Fitting a minibinder to GDP-mannose pyrophosphatase

The site on this Cytophagales GDP-mannose pyrophosphatase posed a problem of mixed chemistry. Aromatic and aliphatic side chains lay across its strands and loops, interspersed with charged ones, so a binder had to cover greasy surface while accommodating the charges beside it. The binding effects described here, like the structures, come from prediction rather than measurement.

The target sequence was: MKDNQAKIIKEETVFDNHFKIKKATLQITNPNGEWSEEMERMNFERGDSVAAVIYIQDKDEYLFTRQFRYPTYQTDNGWILELVAGSVEEGEEPIETLKREIMEEAGFETDEPVHLSTFFVSPGGTSERIHLYLCNTSSDRQKEQGGGAEEENEHIELVFLSKEDVKRRLAAQEFNDAKTLIGLLQTIK

The starting binder, 66 residues with three helices, was: HSFDFDEDFDLSAYLTPKQRESLVEAAENDPEKIEELIEEAQRTGNDLLAQILPAVLLEAEERQQQ

Folding the sequences together gives this model.
């Protein structure tokens, strides 16, 4: 009988300023049930994030952000459609962060967020998870114009797409950001 | 000069402003520490850190040339 097990022999914080980078010496059970040799692994421990599928019910539209993501330029045009998202701050609950980020980036008040899923963003490198929500709203609930960029946000565009266009783009594989694809696949019917 | 290299490589695609500033300041103060972390990230197979940290080091060098 084989059970997956791990034991942490040593863990140290090798960077600690607003976030942590940790290094661990550990062993795990191999597929044959024997313990591995000691190995080292690192964690970019930078906390969690939230993201929202925002559906504007009276318009039958979904809201996205579009911004230049340099790492995607070599394989794509660099401008990526994404969900409204943000980092969970210390002492904040994910829903508190989500409502704040939606107001700051998009200017909307929404219905109570509905949790869709929580998943690791890149488990080989970071413990960060994304808490993904559906947020229904209506066009008359936009209280600000959005794109309320402070210093670093001046290049973010809000994009509204009809449900029909979203379905077409999904079928054509035109969404290539993971959290965005997951959220749309969980909500579009 | 390298043609695969952009002096204004955009760390903001990977890091929040606080994360970026924290790492770049560390690289300005102790570049050898960041080089050690790069080597450790590569050796441990942490591809995320191995991608980010070299760009941090470059940005720190660029700041010191100004």
């Amino acid at each position: 009988m084989k059970d997956n097990q791990a034991k942490i022999i040593k863990e140290e914080t090798v960077f600690d300023n607003h976030f942590k980078i940790k290094k661990a010496t550990l062993q795990i059970t191999n597929p044959n049930g024997e313990w591995s040799e000691e190995m080292e692994r690192m964690n970019f421990e930078r906390g969690d994030s939230v993201a929202a599928v925002i559906y504007i019910q009276d318009k039958d539209e979904y809201l996205f952000t579009r911004q230049f993501r340099y790492p995607t330029y070599q394989t794509d045009n660099g401008w990526i459609l994404e969900l409204v998202a943000g980092s969970v701050e210390e002492g904040e609950e994910p829903i508190e962060t989500l409502k704040r980020e939606i107001m700051e980036e998009a200017g909307f008040e929404t219905d109570e967020p509905v949790h869709l899923s929580t998943f690791f963003v890149s488990p080989g490198g970071t413990s960060e998870r994304i808490h993904l929500y559906l947020c229904n709203t209506s066009s008359d609930r936009q209280k600000e114009q959005g794109g309320g960029a402070e210093e670093e946000n001046e290049h973010i565009e809000l994009v509204f797409l009809s449900k029909e266009d979203v379905k077409r783009r999904l079928a054509a594989q035109e969404f290539n950001d993971a959290k965005t694809l997951i959220g749309l696949l969980q909500t579009i019917k | 000069h390298s043609f695969d290299f952009d002096e204004d490589f955009d760390l903001s695609a990977y890091l929040t402003p606080k994360q970026r500033e924290s790492l770049v300041e560390a690289a300005e103060n102790d570049p050898e520490k960041i080089e050690e972390l790069i080597e450790e990230a590569q050796r441990t197979g942490n591809d995320l850190l191995a991608q980010i940290l070299p760009a941090v080091l470059l940005e720190a060098e660029e700041r010191q040339q100004q």

The first design carried D8N/Q19M. Binder D8, in the N-terminal loop, had no steady target contact, while Q19 in helix 1 lay against target F19 and R46. The pair was computed to be favorable and became the baseline. N8 still had no steady partner, and M19 kept both neighbors. Methionine may have suited the ring and the arginine's aliphatic stem, though neither edit was tested alone.

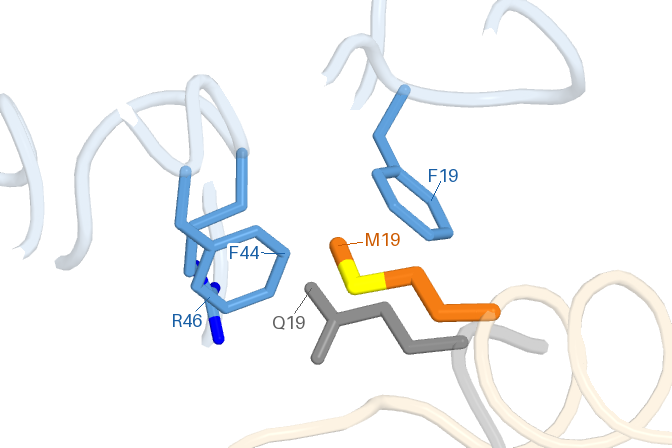
Binder Q19M beside target F19, F44 and R46, with the old side chain gray, the new one orange and target residues blue. Dashes in these pictures mark polar contacts in a single prediction; some don't hold up in repeat predictions, and the text doesn't count them.

In F9I/Y14A/T44F, binder F9 had grazed target Y70, the backbone of Y14 had hydrogen-bonded to target R46, and T44 in helix 2 had rested on target E40, R41 and M42. This combination was computed to be unfavorable. I9 had no steady contact, A14 lost the hydrogen bond, and F44 of the binder missed target R41. Since alanine can make the same backbone bond, the loop had probably shifted.

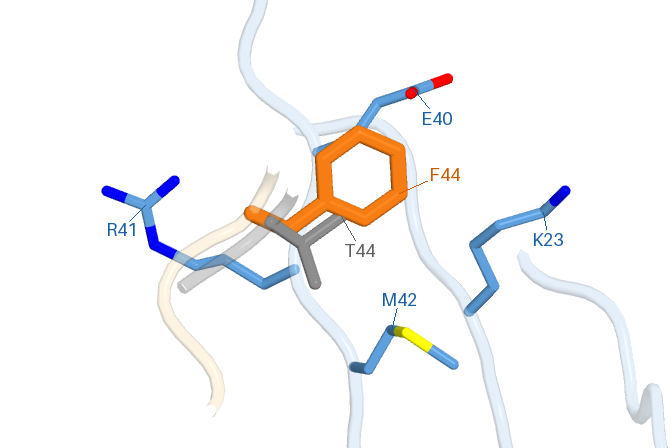
Binder T44F with target K23, E40, R41 and M42.

Next came L23D/K33P/E40Y/R43E. Binder L23 had packed against target F15 and F19, and K33 had brushed target V14. Binder E40 and R43 had formed salt bridges with target K23 and E40, respectively. The set was computed to be strongly unfavorable, and no reliable bound arrangement emerged. A carboxylate against aromatic rings, a proline in helix 2 and the removal of both bridges were all plausible causes.

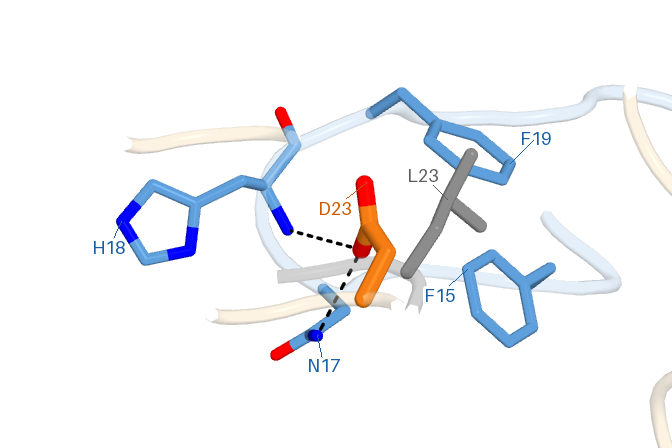
Binder L23D with target F15, N17, H18 and F19.

K18R/M19E/S22A altered helix 1, where K18 had skimmed target H18, M19 had covered target F19 and R46, and S22 had hydrogen-bonded to target N17. Computed to be favorable, all three edits were carried forward. R18 packed against H18 and hydrogen-bonded to it, while E19 kept F19 and formed a salt bridge with R46. These gains, perhaps with alanine's preference for helices, apparently outweighed the hydrogen bonds that A22 gave up.

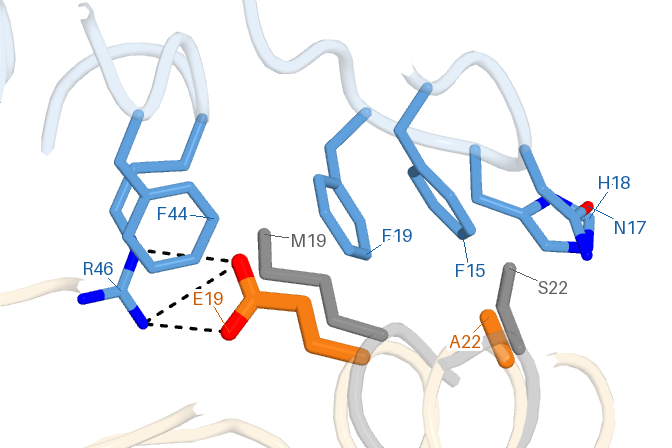
Binder S22A and M19E with target F15, N17, H18, F19, F44 and R46.

S12Q/T16E/E19I replaced binder S12, which had no steady partner, T16, which lightly touched target R46 and S87, and E19, which bridged to R46. The result was computed to be strongly unfavorable. E16 gained a hydrogen bond to target S87, and I19 packed on F19 and R46. However, the salt bridge disappeared, as did the binder's Y14 backbone bond and R18's hold on target H18. Disturbance of that whole segment may have been the cost.

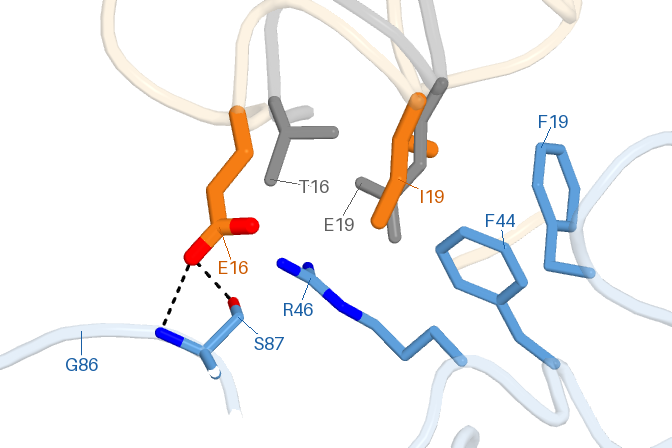
Binder E19I and T16E with target F19, F44, R46, G86 and S87.

Before N8M/L23M, binder N8 had only grazed target Y70, and L23 had sat on target F15 and F19. These edits were computed to be unfavorable. M8 remained peripheral, while M23 traded target F15 for F44. The more flexible methionine may have fitted the aromatic patch less snugly than leucine.

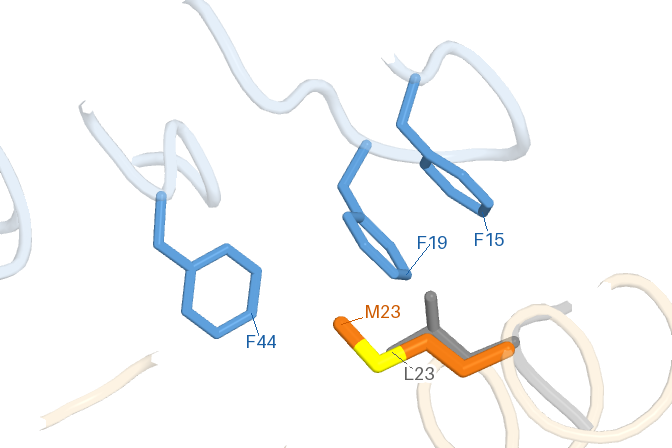
Binder L23M among target F15, F19 and F44.

E19N/L23Y/L49M/I52N changed the binder's bridge to R46, its leucine on F15 and F19, and two helix 3 residues: L49 on target I21, M42 and F44, and I52 on target F44. The design was computed to be strongly unfavorable and could not be placed with confidence. A polar asparagine against the target's F44 ring was one suspect among the four edits.

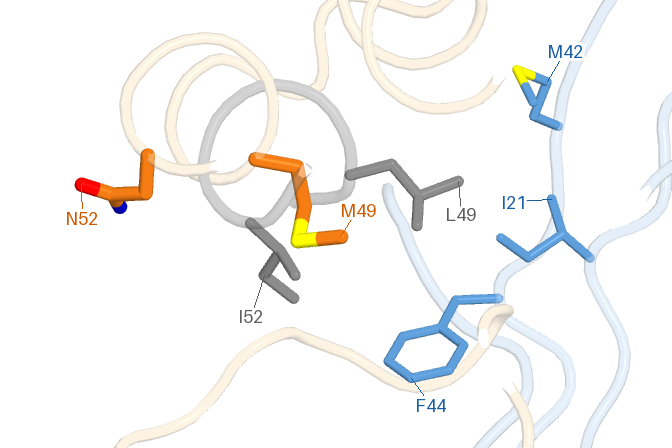
Binder L49M and I52N, overlaid on the earlier design's pose, with target I21, M42 and F44.

E19M/Q42A exchanged the glutamate paired with target R46 and a helix 2 glutamine with no steady target contact. It was computed to be about neutral, so the baseline stayed. M19 packed on target F19 and R46, while binder A13 and A26 lost touch with target P71 and F15. Nonpolar packing seemed able to stand in for the salt bridge.

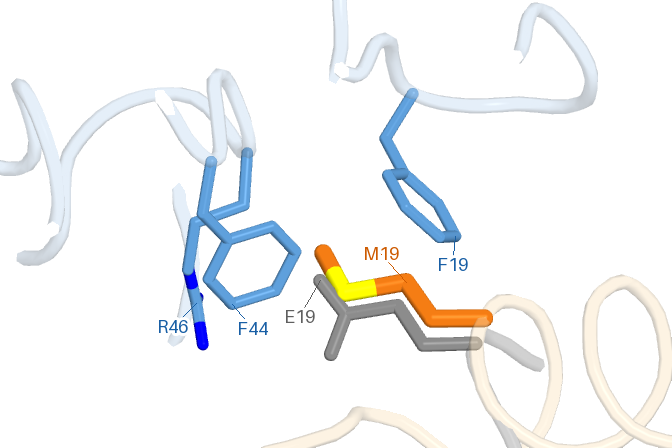
Binder E19M with target F19, F44 and R46.

E19M/Q51N removed the same bridge and shortened binder Q51, which had no regular partner on the target. Again the computed effect was essentially nil, and the baseline held. M19 packed as before, the same two alanine contacts lapsed, and binder P17 reached target E152. This reinforced the impression that position 19 did not require a charge.

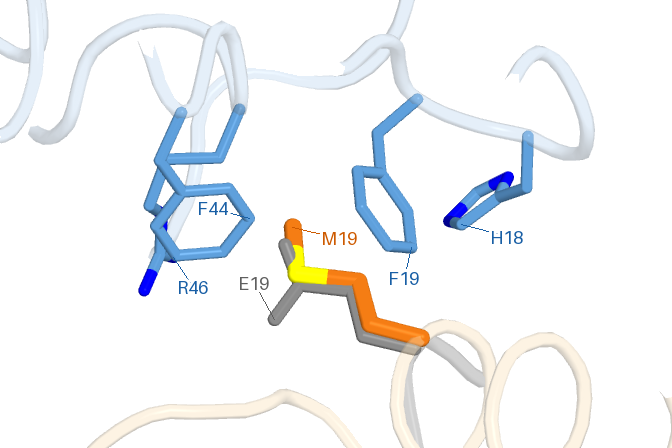
Binder E19M with target H18, F19, F44 and R46.

With E19P/A22R/L48M, the residues replaced were binder E19 on target F19 and R46, A22 on target N17, and L48 on target G125 and T126. The outcome was computed to be strongly unfavorable. M48 kept both neighbors, but the binder shifted: P19 lost R46, R22 moved onto H18, and R18 and L23 lost target H18 and F19, respectively. A helical proline and a bulky replacement for alanine could each have unseated helix 1.

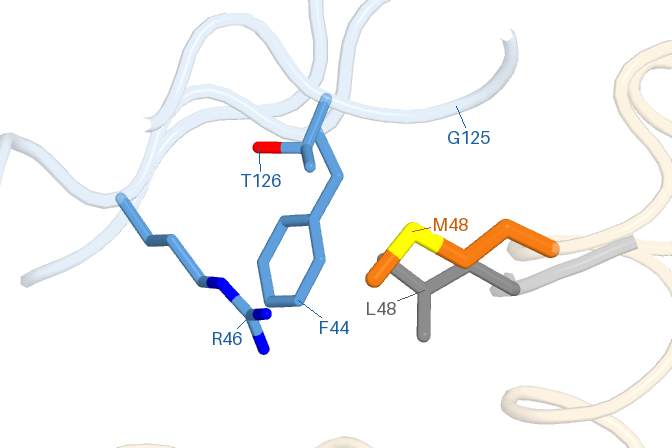
Binder L48M with target F44, R46, G125 and T126.

E7P/E19Q/A26S/E32K involved two binder glutamates without steady contacts, E7 and E32, along with the bridging E19 and A26, which rested on target F15. Together they were computed to be unfavorable. Q19 packed on F19 and R46 without the bridge, S26 hardly reached F15, and R18 lost its hydrogen bond. Glutamine perhaps offered neither glutamate's charge nor methionine's hydrophobicity.

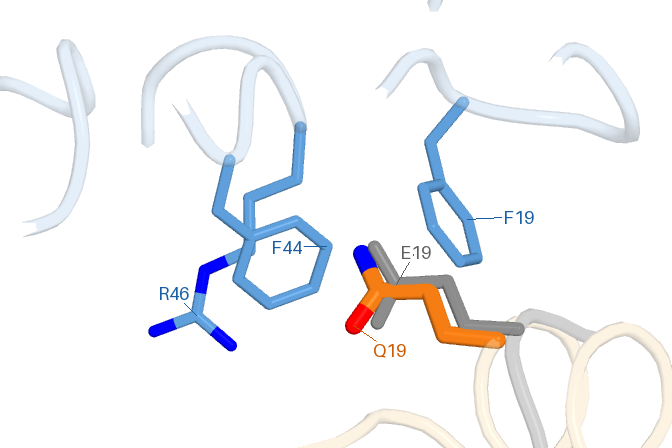
Binder E19Q with target F19, F44 and R46.

E19M/Q42A/V56G again replaced the bridging glutamate and binder Q42, adding an edit at V56 in helix 3, which likewise had no steady target contact. This set was computed to be favorable and became the baseline. M19 now covered target H18, F19 and R46, and binder L15, A22 and L53 gained target F19, H18 and I21, respectively. Losses included L23's contact with F15 and R18's hydrogen bond. Because E19M/Q42A alone had been neutral, V56G made the difference in this background. G56 had no steady contact itself, so it may have let the helices settle differently.

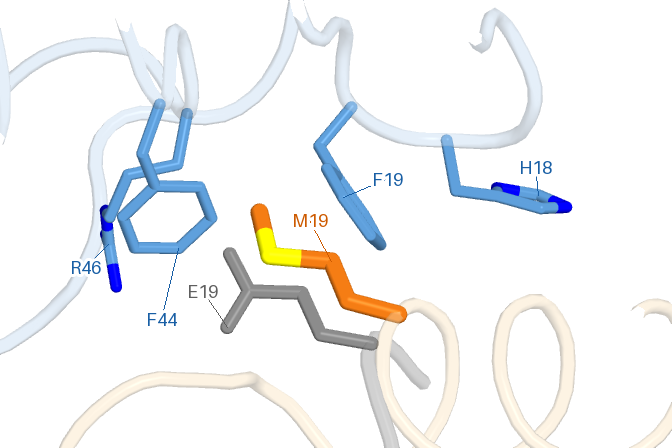
Binder E19M with target H18, F19, F44 and R46.

In Y14V/Q51N/I52V/P54K, binder Y14 had supplied the backbone bond to target R46 and I52 had touched target F44, while Q51 and P54 had no steady partners. The four were computed to be favorable and were all kept. Binder V14 preserved the bond and added packing on target F44, which V52 also retained. Binder N8 hydrogen-bonded to target Y70, and D10 met target P71. Tighter loop packing may have helped, as might removing a proline from helix 3.

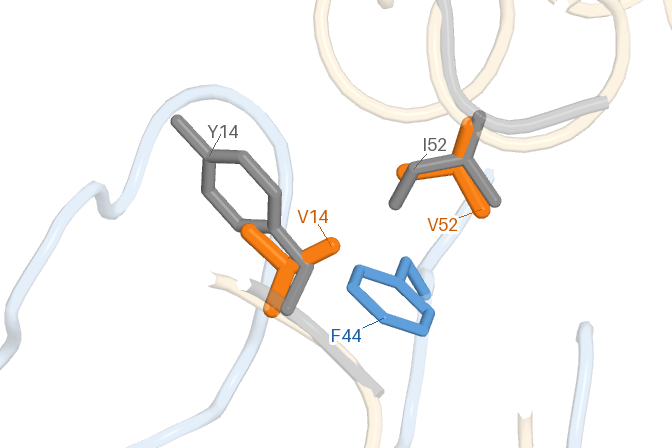
Binder Y14V and I52V around target F44.

L23W/L37Y/E40R enlarged binder L23, on target F19, and L37, on target V14, and reversed the charge of binder E40, which paired with target K23. It was computed to be strongly unfavorable. W23 reached target F15, F19 and I21, and Y37 added M42. R40 bridged to target E40 but sat near the positive K23, while binder M19, A22 and T44 each lost a contact. Repulsion and crowding probably outweighed the added surface.

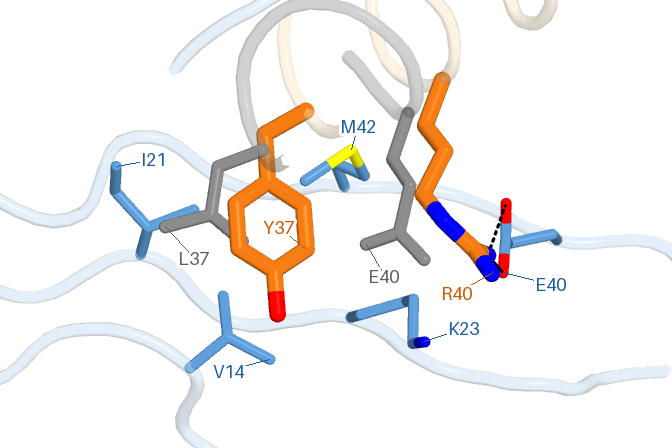
Binder E40R and L37Y with target V14, I21, K23, E40 and M42.

R18W/L49R replaced the binder arginine on target H18 and the leucine seated among target I21, M42 and F44. The pair was computed to be strongly unfavorable, with no dependable placement on the target. Burying a charge in that hydrophobic cluster was the likelier cause, although the tryptophan could have contributed.

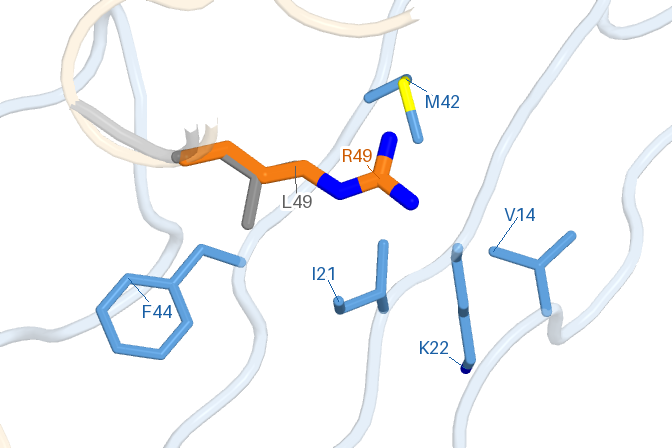
Binder L49R, overlaid on the earlier design's pose, with target V14, I21, K22, M42 and F44.

The best design overall was the one that added Y14V/Q51N/I52V/P54K. It was computed to be far more favorable than the start, with a confidently predicted interface.

Its sequence was: HSFDFDENFDLSAVLTPRMREALVEAAENDPEKIEELIEEAARTGNDLLANVLKAGLLEAEERQQQ

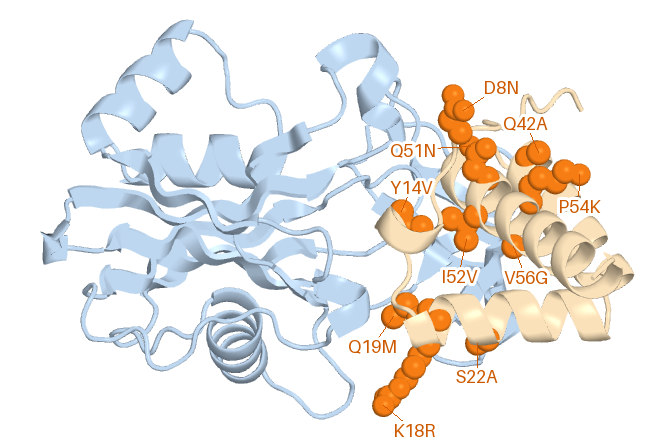
The final complex, with the target pale blue, the binder pale orange and side chains that differ from the start as orange spheres.

The predictions favored moderately sized aliphatic side chains over the target's hydrophobic patch. Binder V14, L15, L48, L49 and V52 surrounded target F44, L49 and L53 covered I21, and L15 and L23 met F19. Beside target F19 and R46, binder position 19 accepted methionine or glutamate, with arginine at 18 and a small alanine at 22 against target H18 and N17. Polar contacts bordered this core: binder E40 with target K23, the backbone at 14 with R46, N46 with the backbones of M42 and G125, and N8 with Y70. The predictions disfavored designs with charged or bulky residues at 23, charge at 49, asparagine at 52, loss of the acid at 40, or proline at 19 or 33, though each of these came bundled with other edits.